Side-chain swaps in a minibinder against a Streptomyces SH3 domain-containing protein

The target is an SH3 domain-containing protein from Streptomyces, or possibly one domain of it: MRNVLRATVVAGATLALGGMTLAGTAQAATAGFFLGDGVNIRSCAYTSCTVVGQGQRLQTFNVDCWTDGTSVSGSTVWVRGRNAATGVYGYASAVYVNSSGNGTPGSGDRWRYYAPHC

The starting design is a minibinder of 64 residues: QQKHLTPEQRREQDRLLRELDEEMERAVARVFAAGGPDAHEQIRRIARESGAKMVALIHAFQAQ

Modelled complex:
């Protein structure tokens, strides 16, 4: 029985026809996904922060904001979000999270434009 | 719920995800070139729409 109430359709009409994007009374998250396996999700935006969970390749990470933190692979950009597959919430280096599906590492700096600053 | 794609299915999924990313990047580049006062909001909307398409694509491969 365990059905999480997926009736989240609270927010208006989400007709995915591209034309009407005005379902949007509520939604601040931008969906991204992990580019590799074993990506640490941490309690804050530094590599010294506690690991609270992980993301695996192509799991959705619903990002609500970005911030600067420890430099990873030349980028200080981190994203905060929730792993939709596991429910874990926290910070991941943006170099491991693509906003749109590109498998190229290092594209994470664009998250400064894809999500609000935390 | 699934997980095991054949190598060919994974390559096709990756190709389609890359095409959506390229489409999004072109749309973002046009907003930057135009430079209007709403550029950041437009870019966030483009990113949310592209992200939703990518999630749907990932799930479609898993549903087969």
């Amino acid at each position: 029985m365990r059905n999480v109430l997926r009736a989240t359709v609270v927010a208006g009409a989400t007709l995915a026809l591209g034309g009407m994007t005005l379902a949007g009374t509520a939604q601040a998250a931008t969906a991204g996904f992990f580019l590799g396996d074993g990506v640490n999700i941490r309690s804050c935006a530094y590599t010294s922060c506690t690991v609270v969970g992980q993301g695996q390749r192509l799991q959705t990470f619903n990002v609500d904001c970005w911030t600067d933190g420890t430099s990873v692979s030349g980028s200080t950009v981190w994203v905060r979000g929730r792993n939709a597959a596991t429910g874990v919430y926290g910070y991941a280096s943006a170099v491991y999270v693509n906003s749109s599906g590109n498998g190229t590492p290092g594209s994470g700096d664009r998250w400064r434009y894809y999500a609000p600053h935390c | 719920q699934q997980k095991h794609l054949t190598p060919e299915q994974r390559r096709e999924q990756d190709r389609l995800l890359r095409e959506l990313d390229e489409e999004m990047e072109r749309a973002v580049a046009r907003v930057f070139a135009a430079g209007g006062p709403d550029a950041h909001e437009q870019i966030r909307r483009i990113a949310r729409e592209s992200g939703a398409k990518m999630v749907a694509l990932i799930h479609a491969f898993q549903a087969q």

The site has a helical stretch bearing target Arg110, Tyr113 and Tyr114, followed by Ala115 and Pro116 in a loop. The target's strands contribute Thr30, Phe33, Leu58 and Thr60, and other loops add Ala29, Arg57, Asn98 and Ser100.

The binder meets this surface with two helices. On the first, Asp14 and Glu25 form salt bridges with target Arg57 and Arg110, respectively. The second runs from the target's tyrosines across to its strands. All structures and binding outcomes here are computed, so experiments might show something different.

1. His40 to Asn on the binder leaves predicted binding about level with the starting design. His40, on the second helix, only grazes target Tyr113, and the smaller asparagine makes no lasting contact. So marginal a touch seems to cost little when it goes. The starting design remains the best design so far.

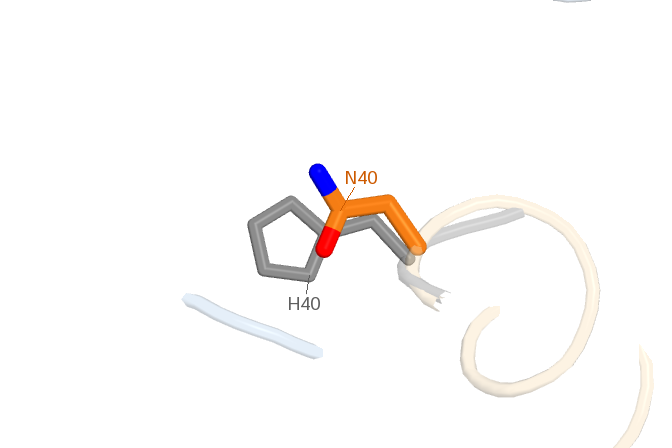
Binder His40 to Asn, with the old side chain in gray and the new in orange; target residues, blue in close-ups, are too distant to appear here. Each close-up shows one of several predicted models, with close polar atoms joined by dashes; the text counts only contacts that most of the models share.

2. Once Phe32 to Met and Arg48 to Leu are made, the binder is predicted to grip the target far more loosely than the best design so far. Phe32, on the first helix, rests against target Tyr113, while Arg48, on the second, lies over target Ala29 and Thr30. The candidate cannot be placed reliably on the target, so its new contacts are unknown and the blame cannot be divided. Both swaps are dropped.

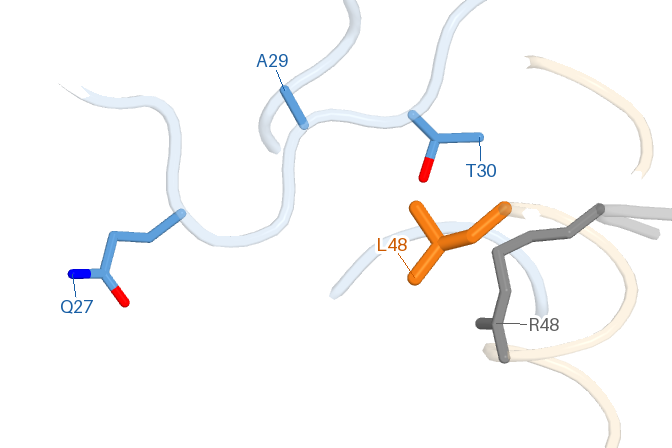
Binder Arg48 to Leu, with target Gln27, Ala29 and Thr30.

3. For the Arg44 to Lys candidate, predicted affinity declines sharply. Arg44, on the binder's second helix, lies against target Tyr114 and Pro116, and with lysine no dependable binding arrangement emerges. Both residues are positive, so charge alone is evidently not enough. Arginine's flat guanidinium group may suit these rings better than lysine's small amine. Arg44 stays.

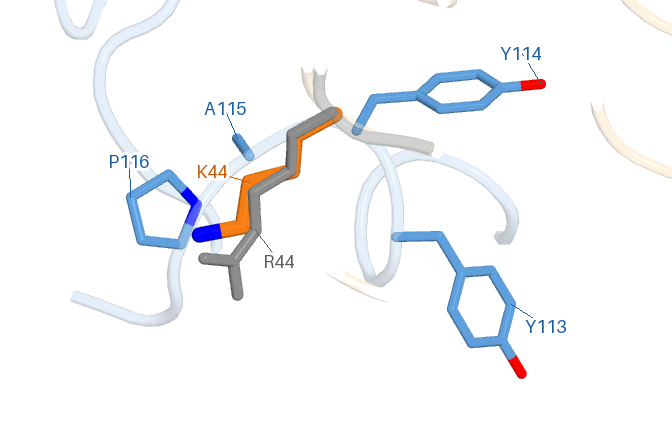
Binder Arg44 to Lys, with target Tyr113, Tyr114, Ala115 and Pro116.

4. The Arg48 to Ser candidate, set against the best design so far, is modelled as a much weaker binder. Its position on the target is uncertain, but serine is probably too short to cover target Ala29 and Thr30 as arginine does. This time the loss can be traced to binder position 48 alone, and the swap is discarded.

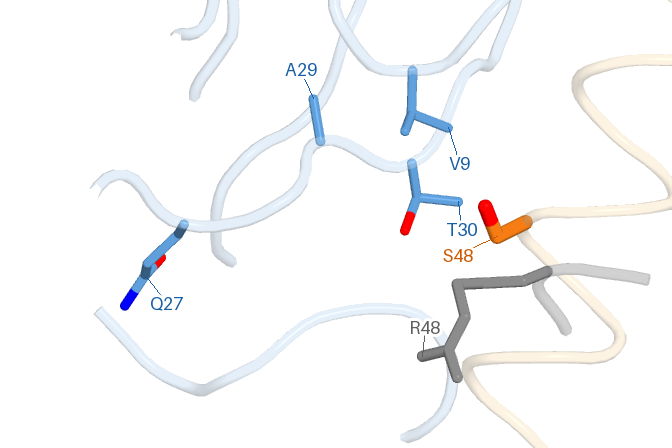
Binder Arg48 to Ser, with target Val9, Gln27, Ala29 and Thr30.

5. Given Phe32 to Arg and Ala39 to Ser, the candidate is expected to surpass the best design so far in binding. Binder Arg32 still leans on target Tyr113 and adds a hydrogen bond to it, which a phenylalanine side chain cannot supply. Position 39, on the second helix, has no persistent target contact as either alanine or serine. The new bond is a plausible explanation, though this pair cannot separate the two effects. Both swaps are carried forward.

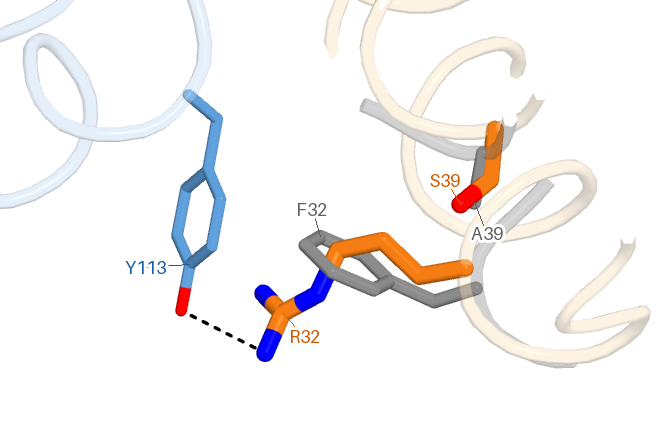
Binder Phe32 to Arg and Ala39 to Ser, with target Tyr113.

6. Swapped into the best design so far, Met24 to Trp severely impairs predicted binding. Met24 reaches from the binder's first helix to target Tyr114, whereas the tryptophan candidate finds no convincing fit. A slender, flexible chain can probably settle beside that tyrosine where a rigid double ring cannot. Met24 is kept.

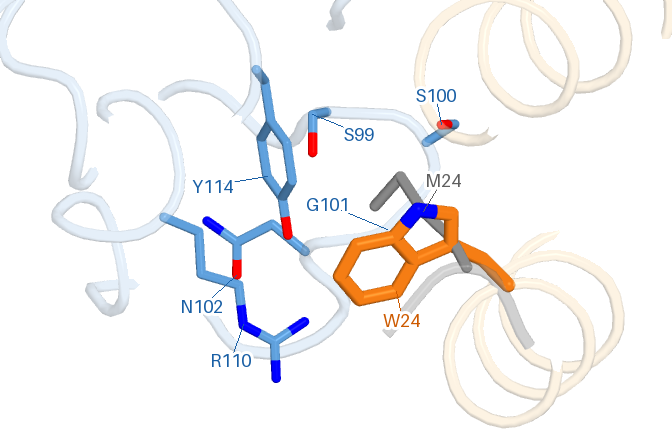
Binder Met24 to Trp, with target residues including Ser100, Arg110 and Tyr114.

7. Ile58 to Leu on the binder brings predicted binding down. Ile58, late in the second helix, nestles against target Phe33 and Leu58, but its replacement only brushes target Leu58. Binder Arg32 also loses its hydrogen bond to target Tyr113, and binder Val55 comes away from target Thr60. Isoleucine and leucine differ only in branching, which suggests that shape matters here as well as hydrophobicity. The swap is dropped.

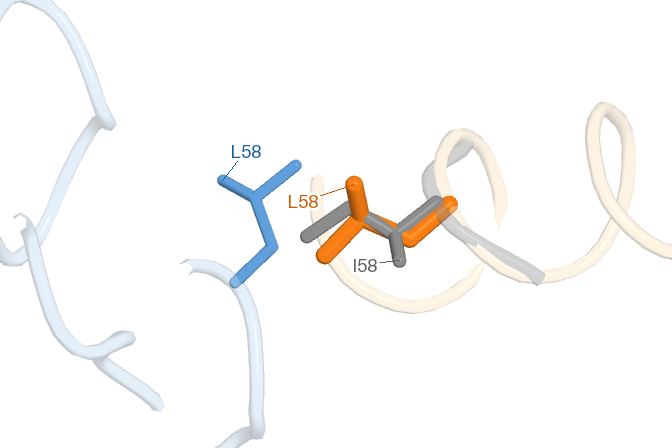
Binder Ile58 to Leu, beside the target's own Leu58.

8. Once Ala52 to Met is made, the binder is expected to hold the target more loosely. Neither residue at this second-helix position keeps in touch with the target, yet the hydrogen bond from binder Arg32 to target Tyr113 disappears. The local contacts do not explain that distant effect. Ala52 stays.

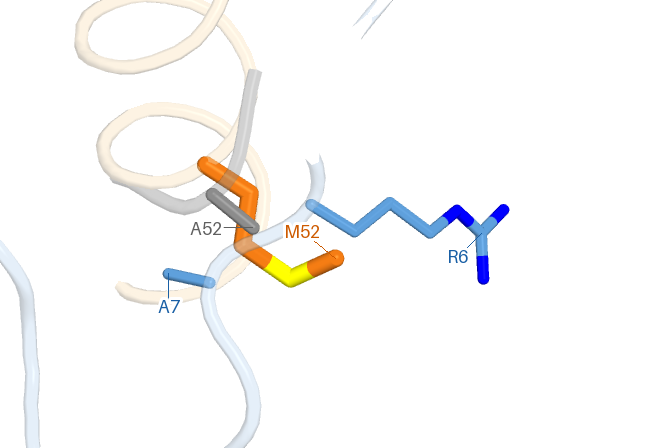
Binder Ala52 to Met, with target Arg6 and Ala7.

9. For the Ile43 to Thr candidate, computed affinity improves. Ile43, on the binder's second helix, presses against target Tyr113 and Tyr114, while threonine only skims Tyr113. Reduced contact does not itself account for a gain, although a smaller, more polar residue may be easier to accommodate beside the tyrosines. Thr43 joins the best design so far.

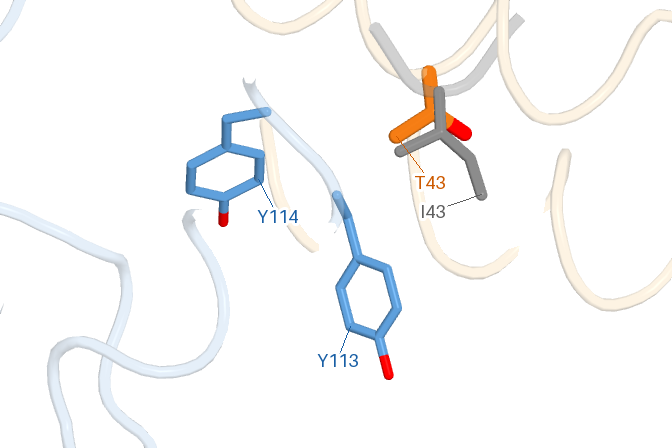
Binder Ile43 to Thr, with target Tyr113 and Tyr114.

10. The Arg44 to Phe candidate is predicted to be a stronger binder than the best design so far. By this stage binder Arg44 touches target Ala115 and Pro116, and phenylalanine covers these along with Tyr113 and Tyr114. Binder His40 also settles onto target Tyr113, while binder Gln2 loses its contact with target Leu58. Taken with the lysine result, this suggests that position 44 benefits from a flat face and can do without a charge. Phe44 is carried forward.

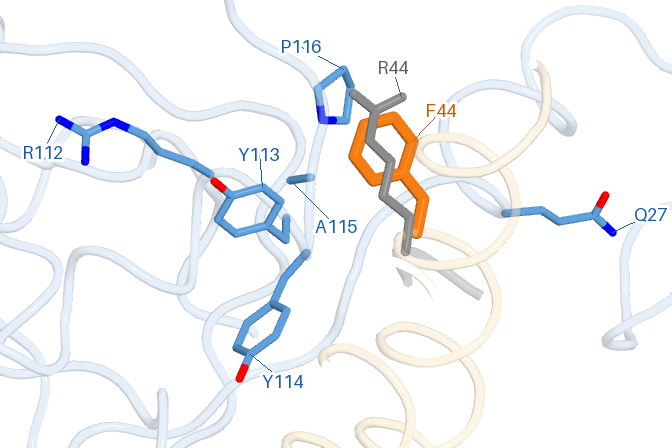
Binder Arg44 to Phe, with target residues including Tyr113, Tyr114, Ala115 and Pro116.

11. Given Val28 to Phe and Ile58 to Leu, the candidate is expected to fall far short of the best design so far in binding. On the first helix, Phe28 meets target Tyr114 as valine does, while binder Leu58 keeps target Phe33 but loses target Leu58. The whole binder shifts: its Glu25 no longer lies against target Arg110, and its Arg32 parts from target Tyr113. The larger ring may push it out of place, but the leucine swap was already unfavorable alone. Neither is kept.

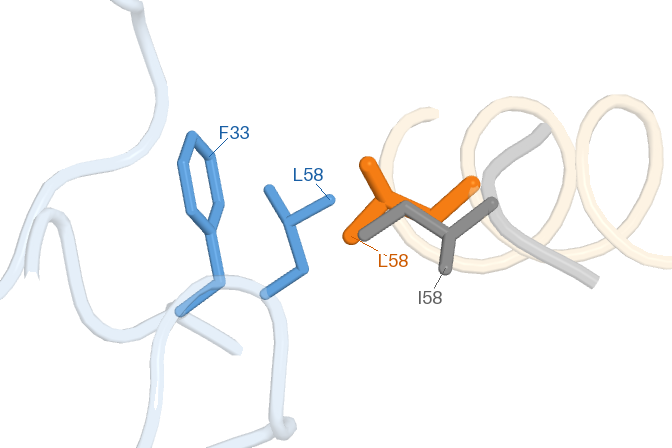
Binder Ile58 to Leu, with target Phe33 and Leu58.

12. Introduced together, Leu17 to Asp and Met54 to Asp greatly impair modelled binding. Binder Leu17 and Met54 close on target Phe33 from the first and second helices, and the candidate has no trustworthy placement. Burying carboxylates against an aromatic ring would strip them of water without offering a charged partner. That is a likely cost, though either swap could dominate, and both are discarded.

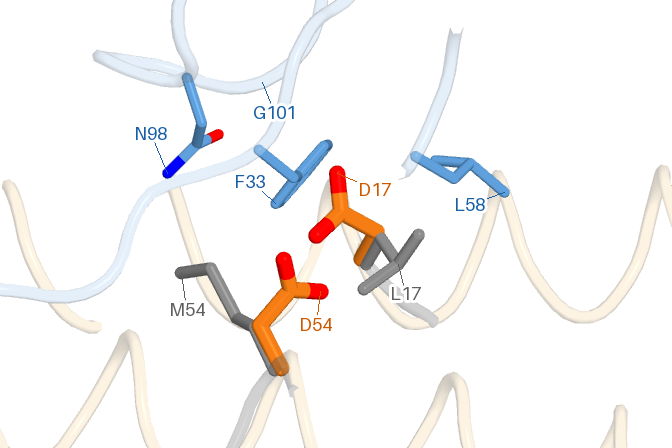
Binder Leu17 to Asp and Met54 to Asp, with target Phe33, Leu58, Asn98 and Gly101.

13. Asp21 to Leu and Thr43 to Trp on the binder send predicted binding far down. In the best design so far, Asp21 on the first helix hydrogen-bonds to target Asn98 and touches target Ser100. Binder Thr43 by now sits against target Tyr113 and hydrogen-bonds to its backbone. The candidate's contacts cannot be read reliably. Leucine's side chain cannot hydrogen-bond and tryptophan may crowd the site, but their shares of the loss are unknown. Both are dropped.

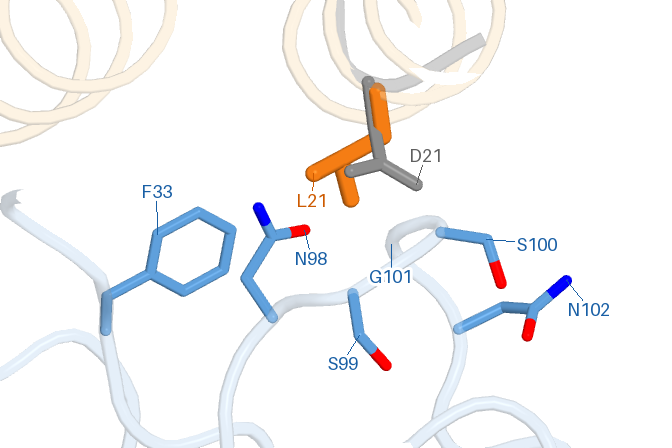
Binder Asp21 to Leu, with target residues including Phe33, Asn98 and Ser100.

14. Once Asp21 to Arg is made, the binder is predicted to grip far more loosely, with no well-defined bound position. The swap replaces the short, acidic partner of target Asn98 with a long, positive chain, which may fit the loop poorly or be repelled by nearby target Arg110. Asp21 is retained.

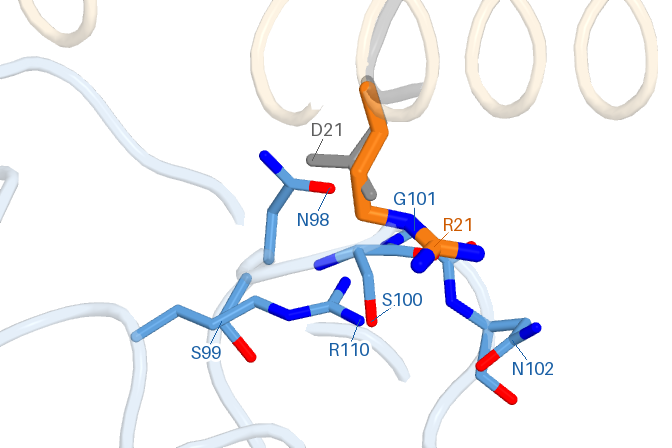
Binder Asp21 to Arg, with target residues including Asn98, Ser100 and Arg110.

15. For the Ala47 to Asn candidate, expected affinity declines steeply. Ala47, on the binder's second helix, sets its methyl group against target Tyr114, and with asparagine the complex becomes uncertain. When a residue this small makes contact, the surfaces are close, so there is probably little room for a larger, polar amide. Ala47 stays.

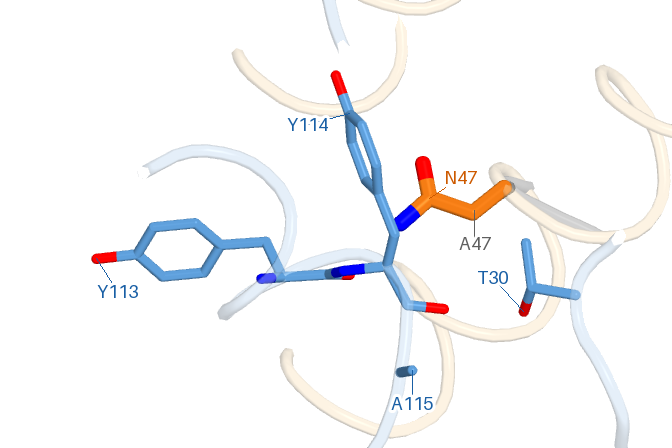
Binder Ala47 to Asn, with target Thr30, Tyr113, Tyr114 and Ala115.

16. The candidate with Met24 to Thr and Phe44 to Ser is computed to be a much weaker binder than the best design so far. Binder Thr24 hardly reaches target Tyr114. Binder Ser44 gives up the ring's coverage of target Tyr113 through Pro116 and makes only a backbone-to-backbone hydrogen bond with Tyr113. The binder moves, and its His40 trades contact with target Tyr113 for hydrogen bonds to the backbone of target Arg112 and Ala115. These bonds apparently cannot repay the combined loss of packing, and neither swap is kept.

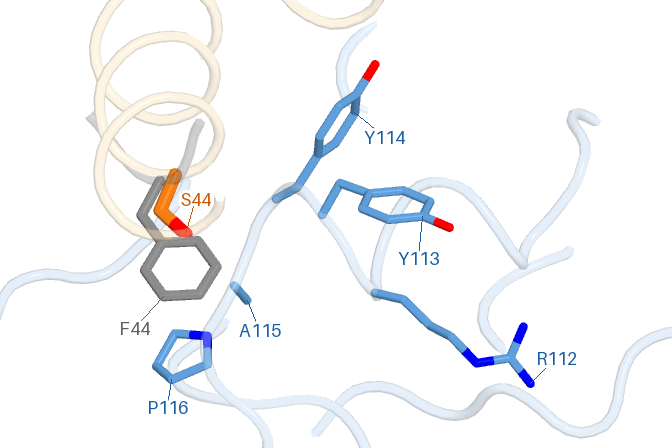
Binder Phe44 to Ser, with target Arg112 through Pro116.

17. Given Arg32 to Phe, the candidate is expected to bind less well than the best design so far. The restored phenylalanine still rests on target Tyr113, but the hydrogen bond is gone, as is binder His40's contact with that tyrosine. Because binder Ser39 remains, this reversal isolates position 32 and supports a benefit from arginine itself. Arg32 stays.

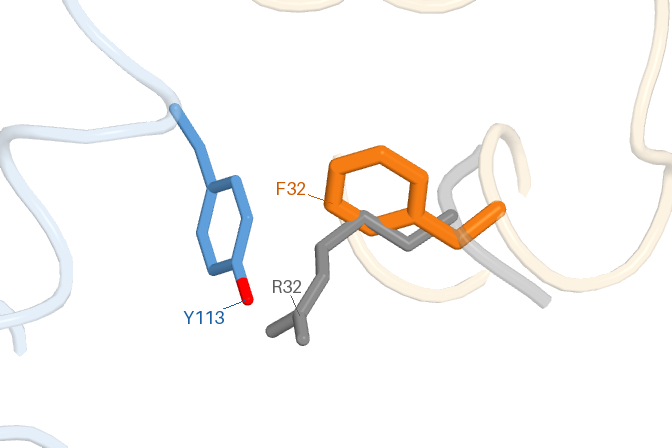
Binder Arg32 to Phe, with target Tyr113.

18. Swapped into the best design so far, Met24 to Arg leaves predicted binding essentially unaltered. Arginine, long and flexible like methionine, keeps the contact with target Tyr114 and adds a hydrogen bond to the backbone of target Ala31. Binder His40 and Thr43, however, stop packing against target Tyr113, which may cancel the gain. Met24 is retained.

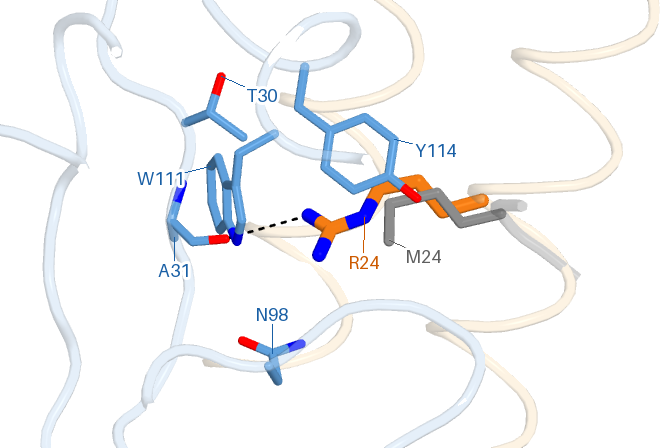
Binder Met24 to Arg, with target residues including Ala31 and Tyr114.

The best design overall is candidate 10, which carries Phe32 to Arg, Ala39 to Ser, Ile43 to Thr and Arg44 to Phe. It is predicted to bind far better than the starting design, and its interface is modelled with confidence.

Its sequence is: QQKHLTPEQRREQDRLLRELDEEMERAVARVRAAGGPDSHEQTFRIARESGAKMVALIHAFQAQ

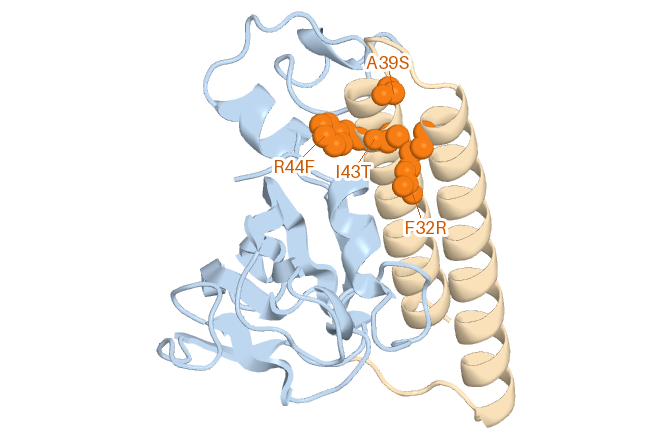
The final complex, with the target in pale blue, the binder in pale orange and the side chains that differ from the start as orange spheres.

The predictions favor a binder that fits closely around target Tyr113 and Tyr114. On the binder, that means a flat aromatic ring at 44, an arginine at 32 that both packs and hydrogen-bonds, a small polar threonine at 43 and a compact alanine at 47. Position 24 suits a long, flexible chain, either methionine or arginine. Histidine and asparagine fare alike at 40 in the starting design, and the separate value of Ser39 is unknown.

Across the rest of the site, the favored binder keeps hydrophobic Leu17, Met54 and Ile58 around target Phe33, Asp21 beside target Asn98, and the long Arg48 over target Ala28 to Thr30. It also retains the salt bridges from its Asp14 and Glu25, though no swap tests them.

The predictions argue against lysine at binder position 44, tryptophan at 24, asparagine at 47, serine at 48, arginine at 21, methionine at 52 and even leucine at 58. Paired swaps add more tentative warnings against acidic residues facing target Phe33, large rings at binder positions 28 and 43, and short polar side chains at 24 and 44.